The target was a cystatin domain-containing protein from an unclassified Novosphingobium.

Target sequence: MRKVIMAIGLALAPPLTAQSVVGGWSEVPGPALASEVGPAARYAVAHLPKPHGKLKTIVGAERQVVAGMNYRMLLVLSDGKRWRVQVWKKLDGTMQLTHFKRVK

Starting nanobody, numbered sequentially along the chain: QVKLQESGGGLVQPGGSLRLSCASSVPISSLRYMGWYRQAPGKQRELVAGILNYGATHYADSVKGRFTISRDDAKNTVFLQMNSLTTEDTAVYYCNAWDRRSGEWYDYWGQGTQVTVSS

Computed backbone of the complex, before any changes:
Amino acid sequence: MRKVIMAIGLALAPPLTAQSVVGGWSEVPGPALASEVGPAARYAVAHLPKPHGKLKTIVGAERQVVAGMNYRMLLVLSDGKRWRVQVWKKLDGTMQLTHFKRVK
Amino acid sequence: QVKLQESGGGLVQPGGSLRLSCASSVPISSLRYMGWYRQAPGKQRELVAGILNYGATHYADSVKGRFTISRDDAKNTVFLQMNSLTTEDTAVYYCNAWDRRSGEWYDYWGQGTQVTVSS
Repeated sequence: MRKVIMAIGLALAPPLTAQSVVGGWSEVPGPALASEVGPAARYAVAHLPKPHGKLKTIVGAERQVVAGMNYRMLLVLSDGKRWRVQVWKKLDGTMQLTHFKRVK
Repeated sequence: QVKLQESGGGLVQPGGSLRLSCASSVPISSLRYMGWYRQAPGKQRELVAGILNYGATHYADSVKGRFTISRDDAKNTVFLQMNSLTTEDTAVYYCNAWDRRSGEWYDYWGQGTQVTVSS
């Protein structure tokens, strides 16, 4: 029955503890934004819904230790649009865009 | 509540210069980012320039080399020096700021100042 399969499928969801916050959010200092957050910011822009501009600046970012590192950031793109994004940099070095919202 | 007040707009001939000011009701050192946008009639608002609180700047390609953004923390003011103006620079210029409080980002806008470049 499709209903039984759907219930079993829910049991295969990854544990919430794999995404659990190990620590709080801390600020990435302004001078470190480009070097520390740059790769995650470029990843986020590459995965935003099109059309959008190119990355112009990282206004600010915070980091949170998880299984890897979460980065949440505010971006200004070349078309003047502003985005709040969150990227999970996993322990294996891969990234995932976990949240995005165009501001305004 | 952050209030932004633009000034310095006006009418100027092609090749001329203007200096826009954006005064802030709070110390600009407490704002993460201040920027200038512009909107010409019938066009979308576009980025002009921005400055981060630690001094890093950026510019739209159309204004690089002609416009300079700067800040004066003592006056709580960000400036846009506009040189070598052309008719394509005619627009309403808006000051924008970003503030971060209690884990959230807030943006603020001024009312705009008209710049008209005409013979």

All structures and binding effects here were model predictions, and experiments might show something different.

## Variant 1

The starting nanobody, serving as the first parent sequence, received Y54→D/W105→Y. In CDR2, Y54 lay against target G30 and P31 and hydrogen-bonded to the G30 backbone. In CDR3, W105 covered target V59, G60, L74 and R84.

With these replacements, the binder was predicted to bind far worse, and no reliable complex emerged. Both reduced the surface available for packing, a plausible cost, though their effects could not be separated.

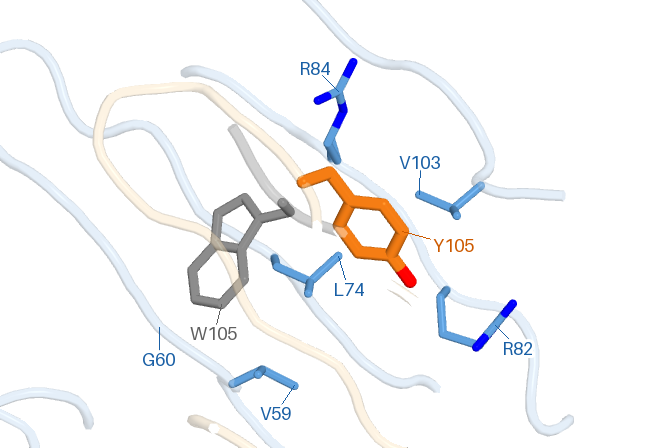
W105→Y is overlaid on the parent's pose near target V59, G60, L74 and R84, with the old side chain gray, the new one orange and target residues blue. These views use one predicted model apiece and draw its polar contacts as dashes; some don't hold up in repeat predictions, and the text doesn't count them.

## Variant 2

Y54→H/W98→F changed the ring beside target G30 and P31, along with a CDR3 tryptophan touching target V59, L74, R82 and V103.

Predicted affinity went up, and this variant became the parent sequence. Both new residues kept their predecessors' contacts, and binder Y33 gained target V76. Smaller rings may have let the surfaces settle together, but neither replacement could be credited alone.

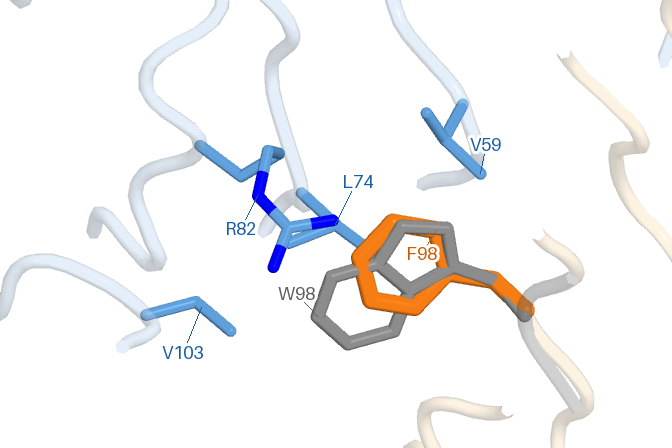
W98→F is shown with target V59, L74, R82 and V103.

## Variant 3

Y33→W/F98→W enlarged two rings. Y33, in CDR1, rested on target V59 and V76, while F98 met target V59, L74, R82 and V103.

The modeling suggested much looser binding and gave no dependable placement. Since the starting nanobody had accommodated W98, crowding by W33, alone or together with W98, was a reasonable suspicion.

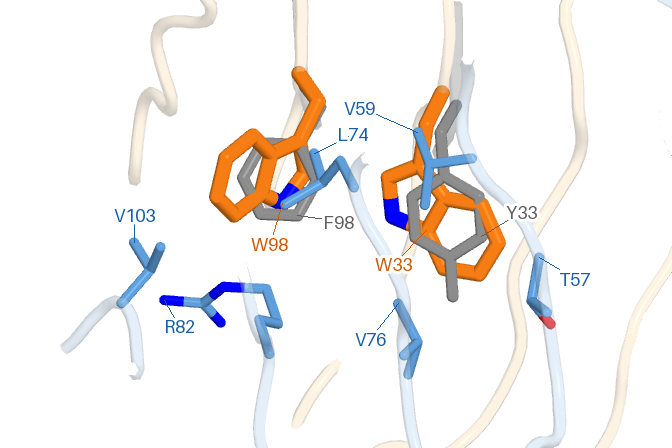
Y33→W/F98→W is shown with target T57, V59, L74, V76, R82 and V103.

## Variant 4

In L52→K/R100→W, the CDR2 leucine had touched target V59. The CDR3 arginine had formed a salt bridge with target E62 while sitting near the like charge of target R72.

The predicted effect was strongly unfavorable. K52 hydrogen-bonded to target T57 and the I58 backbone, and W100 lay against E62 and R72. Elsewhere, binder E104 lost its salt bridge to target R84, and binder W105 left V59. The new contacts apparently did not repay the lost packing and charge pairing.

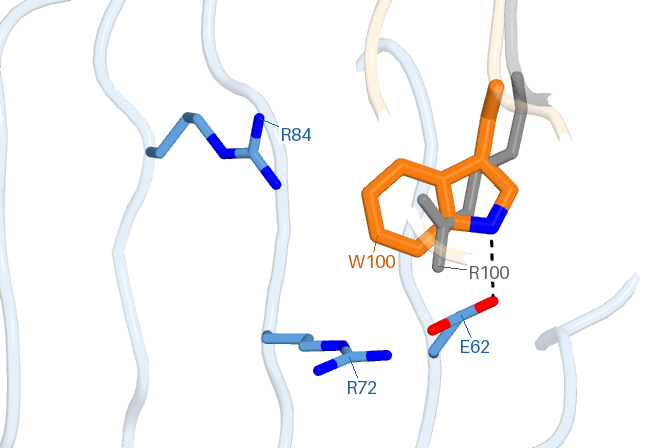
R100→W is shown with target E62, R72 and R84.

## Variant 5

F98→L alone replaced the ring that contacted target V59, L74, R82 and V103.

The resulting binder was expected to bind better and became the parent sequence. L98 kept only V59 and L74, while binder N96 gained a hydrogen bond to R82. A compact aliphatic side chain probably fitted this hydrophobic patch more comfortably, perhaps also freeing R82 for its new partner.

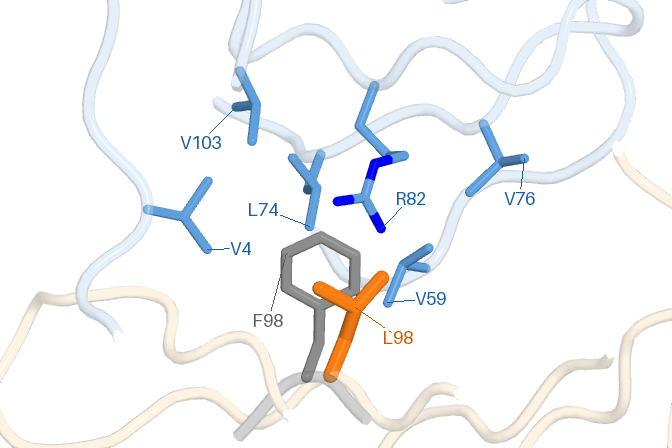
F98→L is shown with target V59, L74, V76, R82 and V103.

## Variant 6

L98→A/Y108→K shortened the leucine on target V59 and L74 and put a positive charge at a CDR3 position with no persistent target contact.

Computed affinity fell sharply, and the binder could not be placed with confidence. Alanine may have been too short to reach the hydrophobic patch, although the lysine could also have contributed.

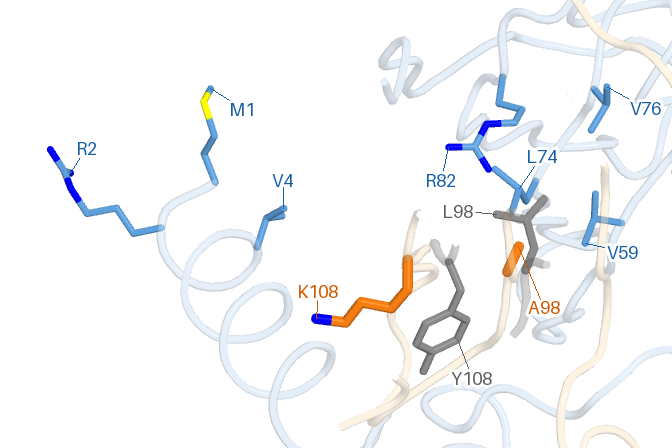
L98→A/Y108→K is shown with target M1, R2, V4, V59, L74 and R82.

## Variant 7

R100→Y/D107→E altered two salt-bridging residues in CDR3: R100 paired with target E62, and D107 with target R82.

The modeled complex pointed to far weaker binding. Y100 packed against E62 and hydrogen-bonded to it, and E107 still paired with R82, but binder L98 lost target L74. The longer acid or the new ring may have shifted the loop away from the hydrophobic patch.

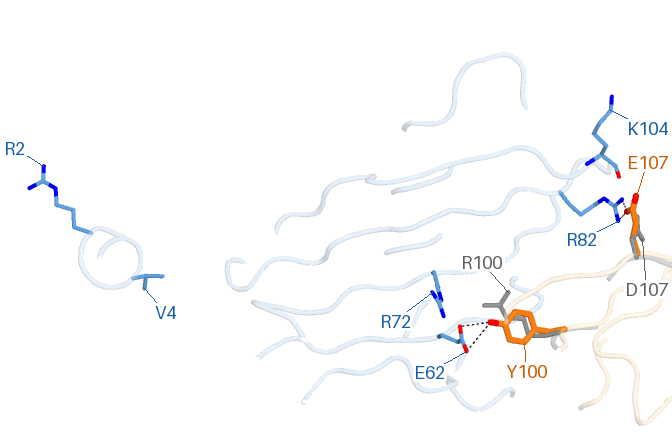
R100→Y/D107→E is shown with target E62, R72 and R82.

## Variant 8

H54→Y/D107→Q changed the histidine beside target G30 and P31 and neutralized the aspartate paired with target R82.

The prediction was heavily unfavorable, with no trustworthy binding geometry. Tyrosine had already made the same contacts as histidine in the starting nanobody, so loss of the salt bridge was the likelier cause.

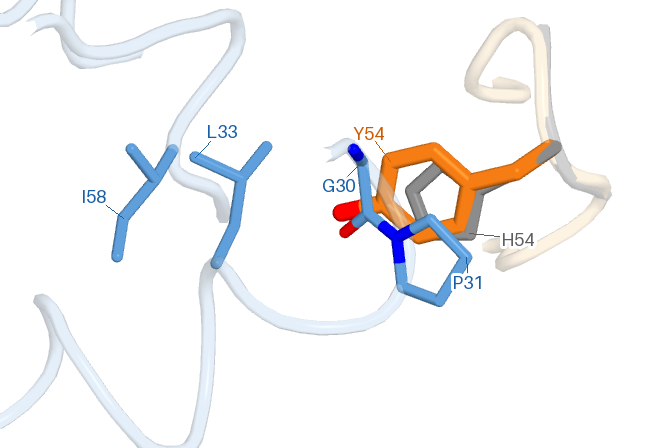
H54→Y is overlaid on the parent's pose near target G30, P31, L33 and I58.

## Variant 9

D107→Y alone exchanged the binder's acidic partner for target R82 for a neutral aromatic residue.

With tyrosine in place, the binder was expected to bind much worse, and its position became uncertain. This isolated the importance of position 107. Together with the glutamine and glutamate variants, it suggested that both the charge and the short reach of aspartate mattered.

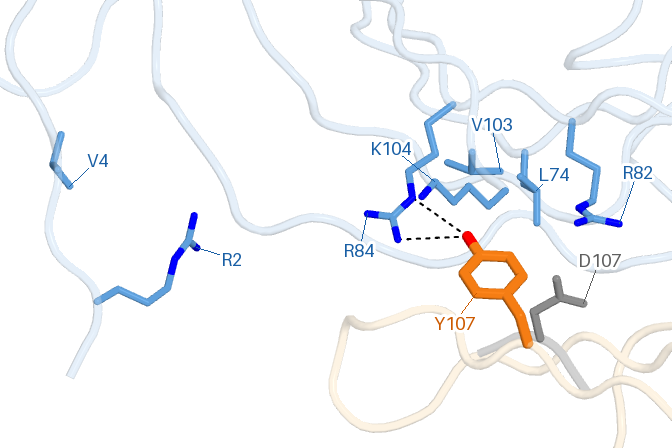
D107→Y is shown with target R82, R84, V103 and K104.

## Variant 10

R32→E/D107→W reversed the charge of a CDR1 arginine paired with target E27 and replaced the aspartate paired with target R82.

Predicted affinity dropped steeply, and no convincing complex formed. Neither salt bridge remained possible, and E32 would probably have repelled E27. Because replacing D107 could be so costly by itself, the contribution of position 32 stayed unknown.

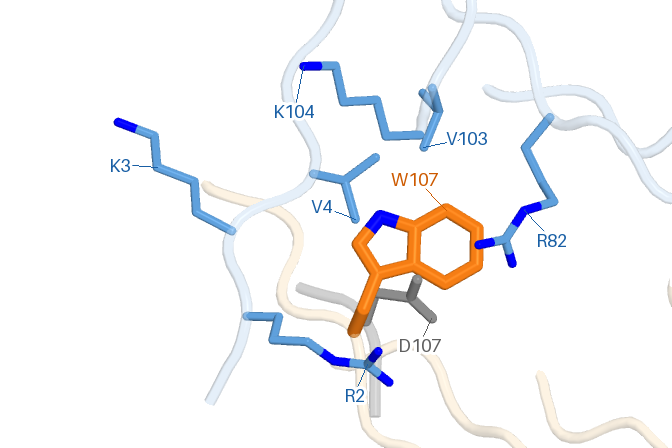
D107→W is overlaid on the parent's pose near target R82, V103 and K104.

## Variant 11

L52→E/Y59→F changed two CDR2 residues. L52 touched target V59, and binder Y59 hydrogen-bonded through its backbone to target K56.

The model indicated greatly loosened binding, without a reliable placement. Phenylalanine could in principle keep a backbone bond, so suspicion fell on the glutamate. As with lysine earlier, a charge probably made a poor neighbor for the valine, though neither was tested alone.

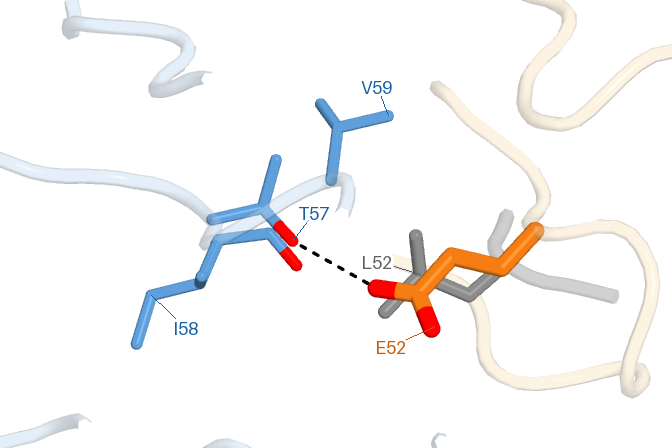
L52→E is shown with target T57, I58 and V59.

## Variant 12

Y108→L replaced a CDR3 tyrosine that had no lasting contact with the target.

The predicted effect was unfavorable. L108 made no lasting contact either, but binder framework residue L47 lost its packing against target K56 and V76. Local contacts did not explain the result; the tyrosine may have supported the binder's own loop structure.

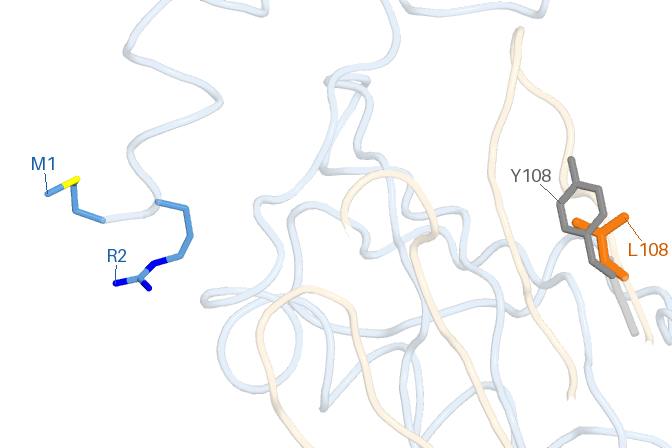
Y108→L is shown with target M1 and R2.

## Variant 13

Y59→W/D107→W placed tryptophans where the binder had a backbone hydrogen bond to target K56 and a salt bridge to target R82.

This binder was expected to bind far less well, and its docking was unresolved. Removing the aspartate was a sufficient likely explanation, so little could be learned about W59.

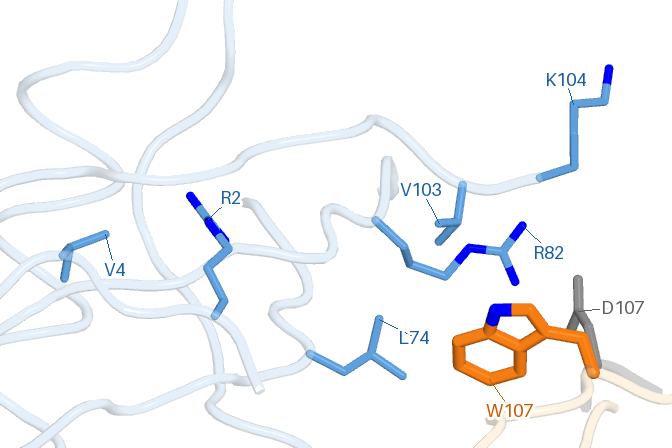
D107→W is shown with target L74, R82, V103 and K104.

## Variant 14

E104→V/W105→N changed adjacent CDR3 residues. In this parent sequence, E104 only grazed target R84, whereas W105 spread across target V59, G60, L74 and R84.

Computed affinity went far down, with no credible arrangement of the complex. Losing the broad indole ring seemed the larger change, consistent with the earlier tyrosine variant, but W105 had been replaced alongside another residue both times.

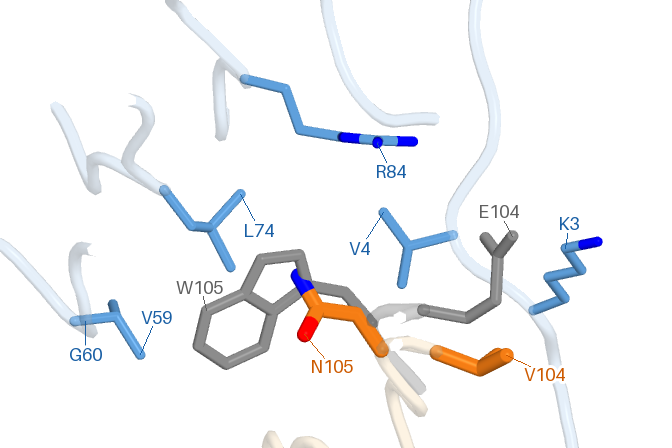
E104→V/W105→N is overlaid on the parent's pose near target V59, G60, L74 and R84.

## Variant 15

H54→Y/R100→F restored tyrosine beside target G30 and P31 and replaced the arginine that paired with target E62 close to target R72.

The modeled complex suggested tighter binding, and this variant became the parent sequence. Y54 kept the histidine's contacts, while F100 lay across target G60, A61, E62, R72, M73 and L74. Binder S102 gained a backbone hydrogen bond to E62, and binder R32 and L98 reached target V59 and R82, respectively. Binder L47 and D61 lost their contacts with target K56.

Broad packing and relief of repulsion from R72 plausibly outweighed the lost salt bridges, although F100 was not tested alone. The tryptophan and tyrosine tried at position 100 had packed less widely, so an aromatic ring was apparently not enough, but their accompanying replacements clouded the comparison.

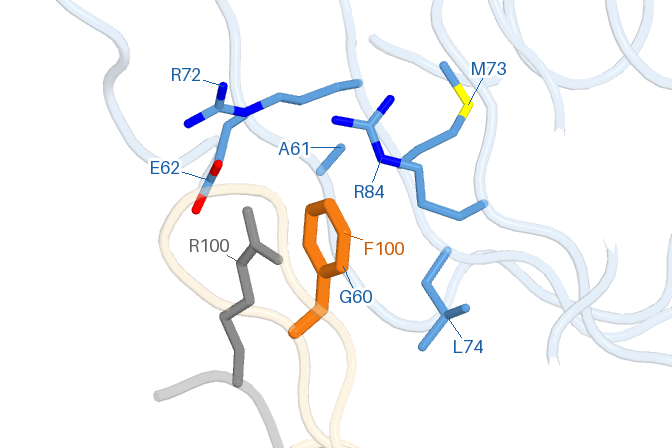
R100→F is shown with target G60, A61, E62, R72, M73 and L74.

## Variant 16

H58→V/G103→N replaced a CDR2 histidine resting on target K56 and T57, and a CDR3 glycine whose backbone hydrogen-bonded to target E62 and R84.

The predicted effect was markedly unfavorable. V58 retained the histidine's contacts, but N103 lost those hydrogen bonds and only brushed target R72. Binder Y33 left target T57 and V76, and contacts regained with K56 did not compensate. The loop may have needed a backbone shape that glycine adopts most easily.

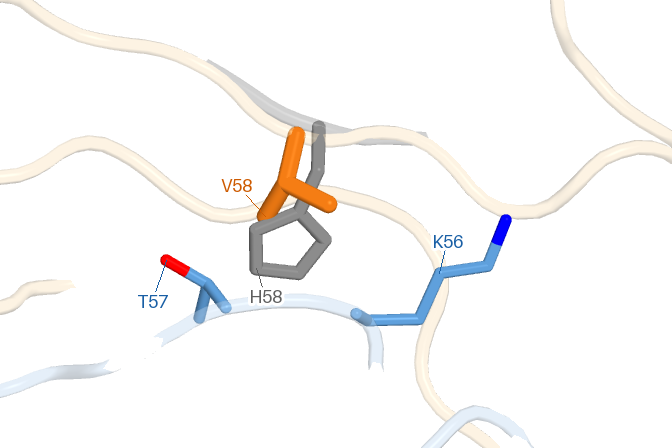
H58→V is shown with target K56 and T57.

## Variant 17

L98→F returned a ring to the position where leucine now touched target V59, L74 and R82.

With phenylalanine back, the binder was expected to bind worse. F98 kept L74 and R82 and added target V76 and V103, but lost V59, while binder D61 regained its salt bridge to target K56. Leucine had now been preferred in two backgrounds, suggesting that fit mattered more here than reach.

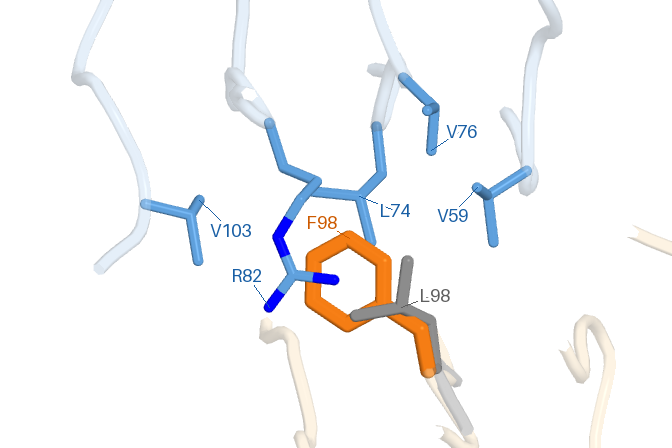
L98→F is shown with target V59, L74, V76, R82 and V103.

## Variant 18

G103→L alone added a side chain to the glycine whose backbone bonded to target E62 and R84.

Predicted affinity fell a long way. L103 packed against target R72, but the backbone bonds disappeared, and binder R32, L47 and L98 lost target V59, V76 and L74, respectively. As with asparagine, a side chain here probably distorted the loop and unsettled the wider interface.

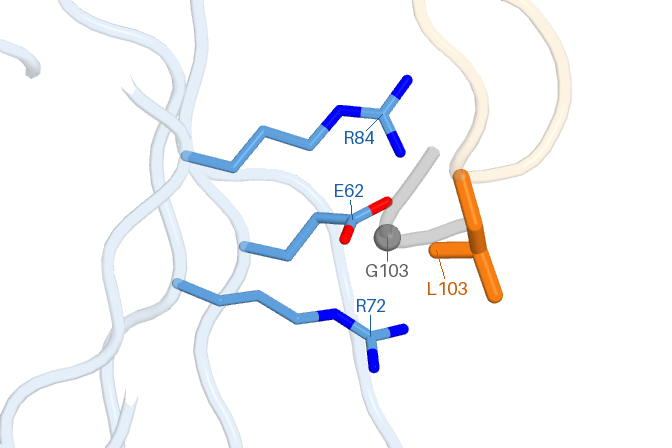
G103→L is shown with target E62, R72 and R84.

## Variant 19

S102→L replaced the neighboring CDR3 serine, whose backbone hydrogen-bonded to target E62.

The modeled complex suggested essentially unchanged binding, and the parent sequence was retained. L102 made the same backbone bond, which probably explained why the side chain mattered little.

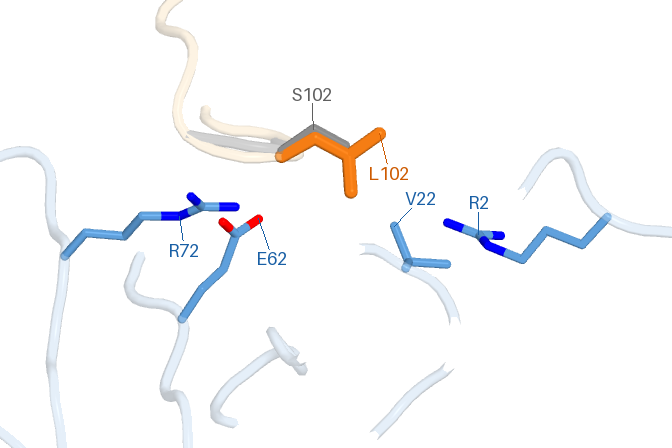
S102→L is shown with target R2, V22, E62 and R72.

## What the predictions favored

The best design was variant 15, which differed from the start by W98→L/R100→F and was predicted to bind far better, in a confidently modeled complex.

Final sequence: QVKLQESGGGLVQPGGSLRLSCASSVPISSLRYMGWYRQAPGKQRELVAGILNYGATHYADSVKGRFTISRDDAKNTVFLQMNSLTTEDTAVYYCNALDFRSGEWYDYWGQGTQVTVSS

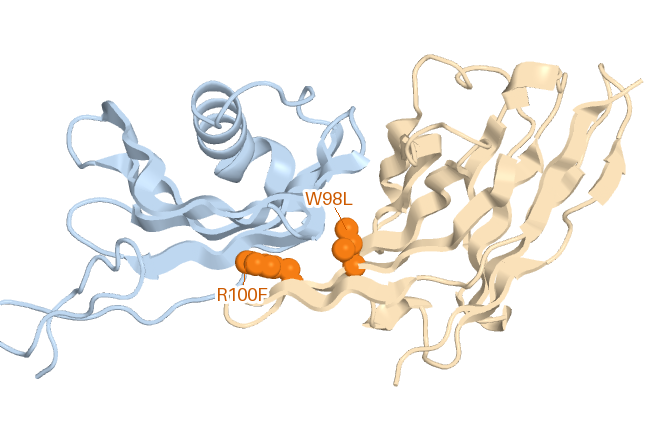
The whole final complex is shown with the target pale blue, the binder pale orange and the side chains that differ from the start as orange spheres.

The predictions favored hydrophobic cover over the target's strand surface around V59, L74 and V76, supplied by binder Y33, L47, L52, L98 and W105. Leucine was preferred to phenylalanine at position 98. At position 100, the best design used phenylalanine to span target G60 to E62 and R72 to L74. Beside target G30 and P31, either tyrosine or histidine served at binder position 54.

Around this core, the predictions favored a short acid at binder position 107 for target R82, and glycine at 103 for backbone bonds to target E62 and R84. Binder R32 paired with target E27, though its value was never isolated, and position 102 accepted serine or leucine.

The clearest things to avoid were removing D107, adding a side chain at 103 and, less severely, replacing Y108 with leucine. Paired replacements also argued, with less certainty, against a charge at 52, tryptophan at 33, alanine at 98 and a smaller residue at 105.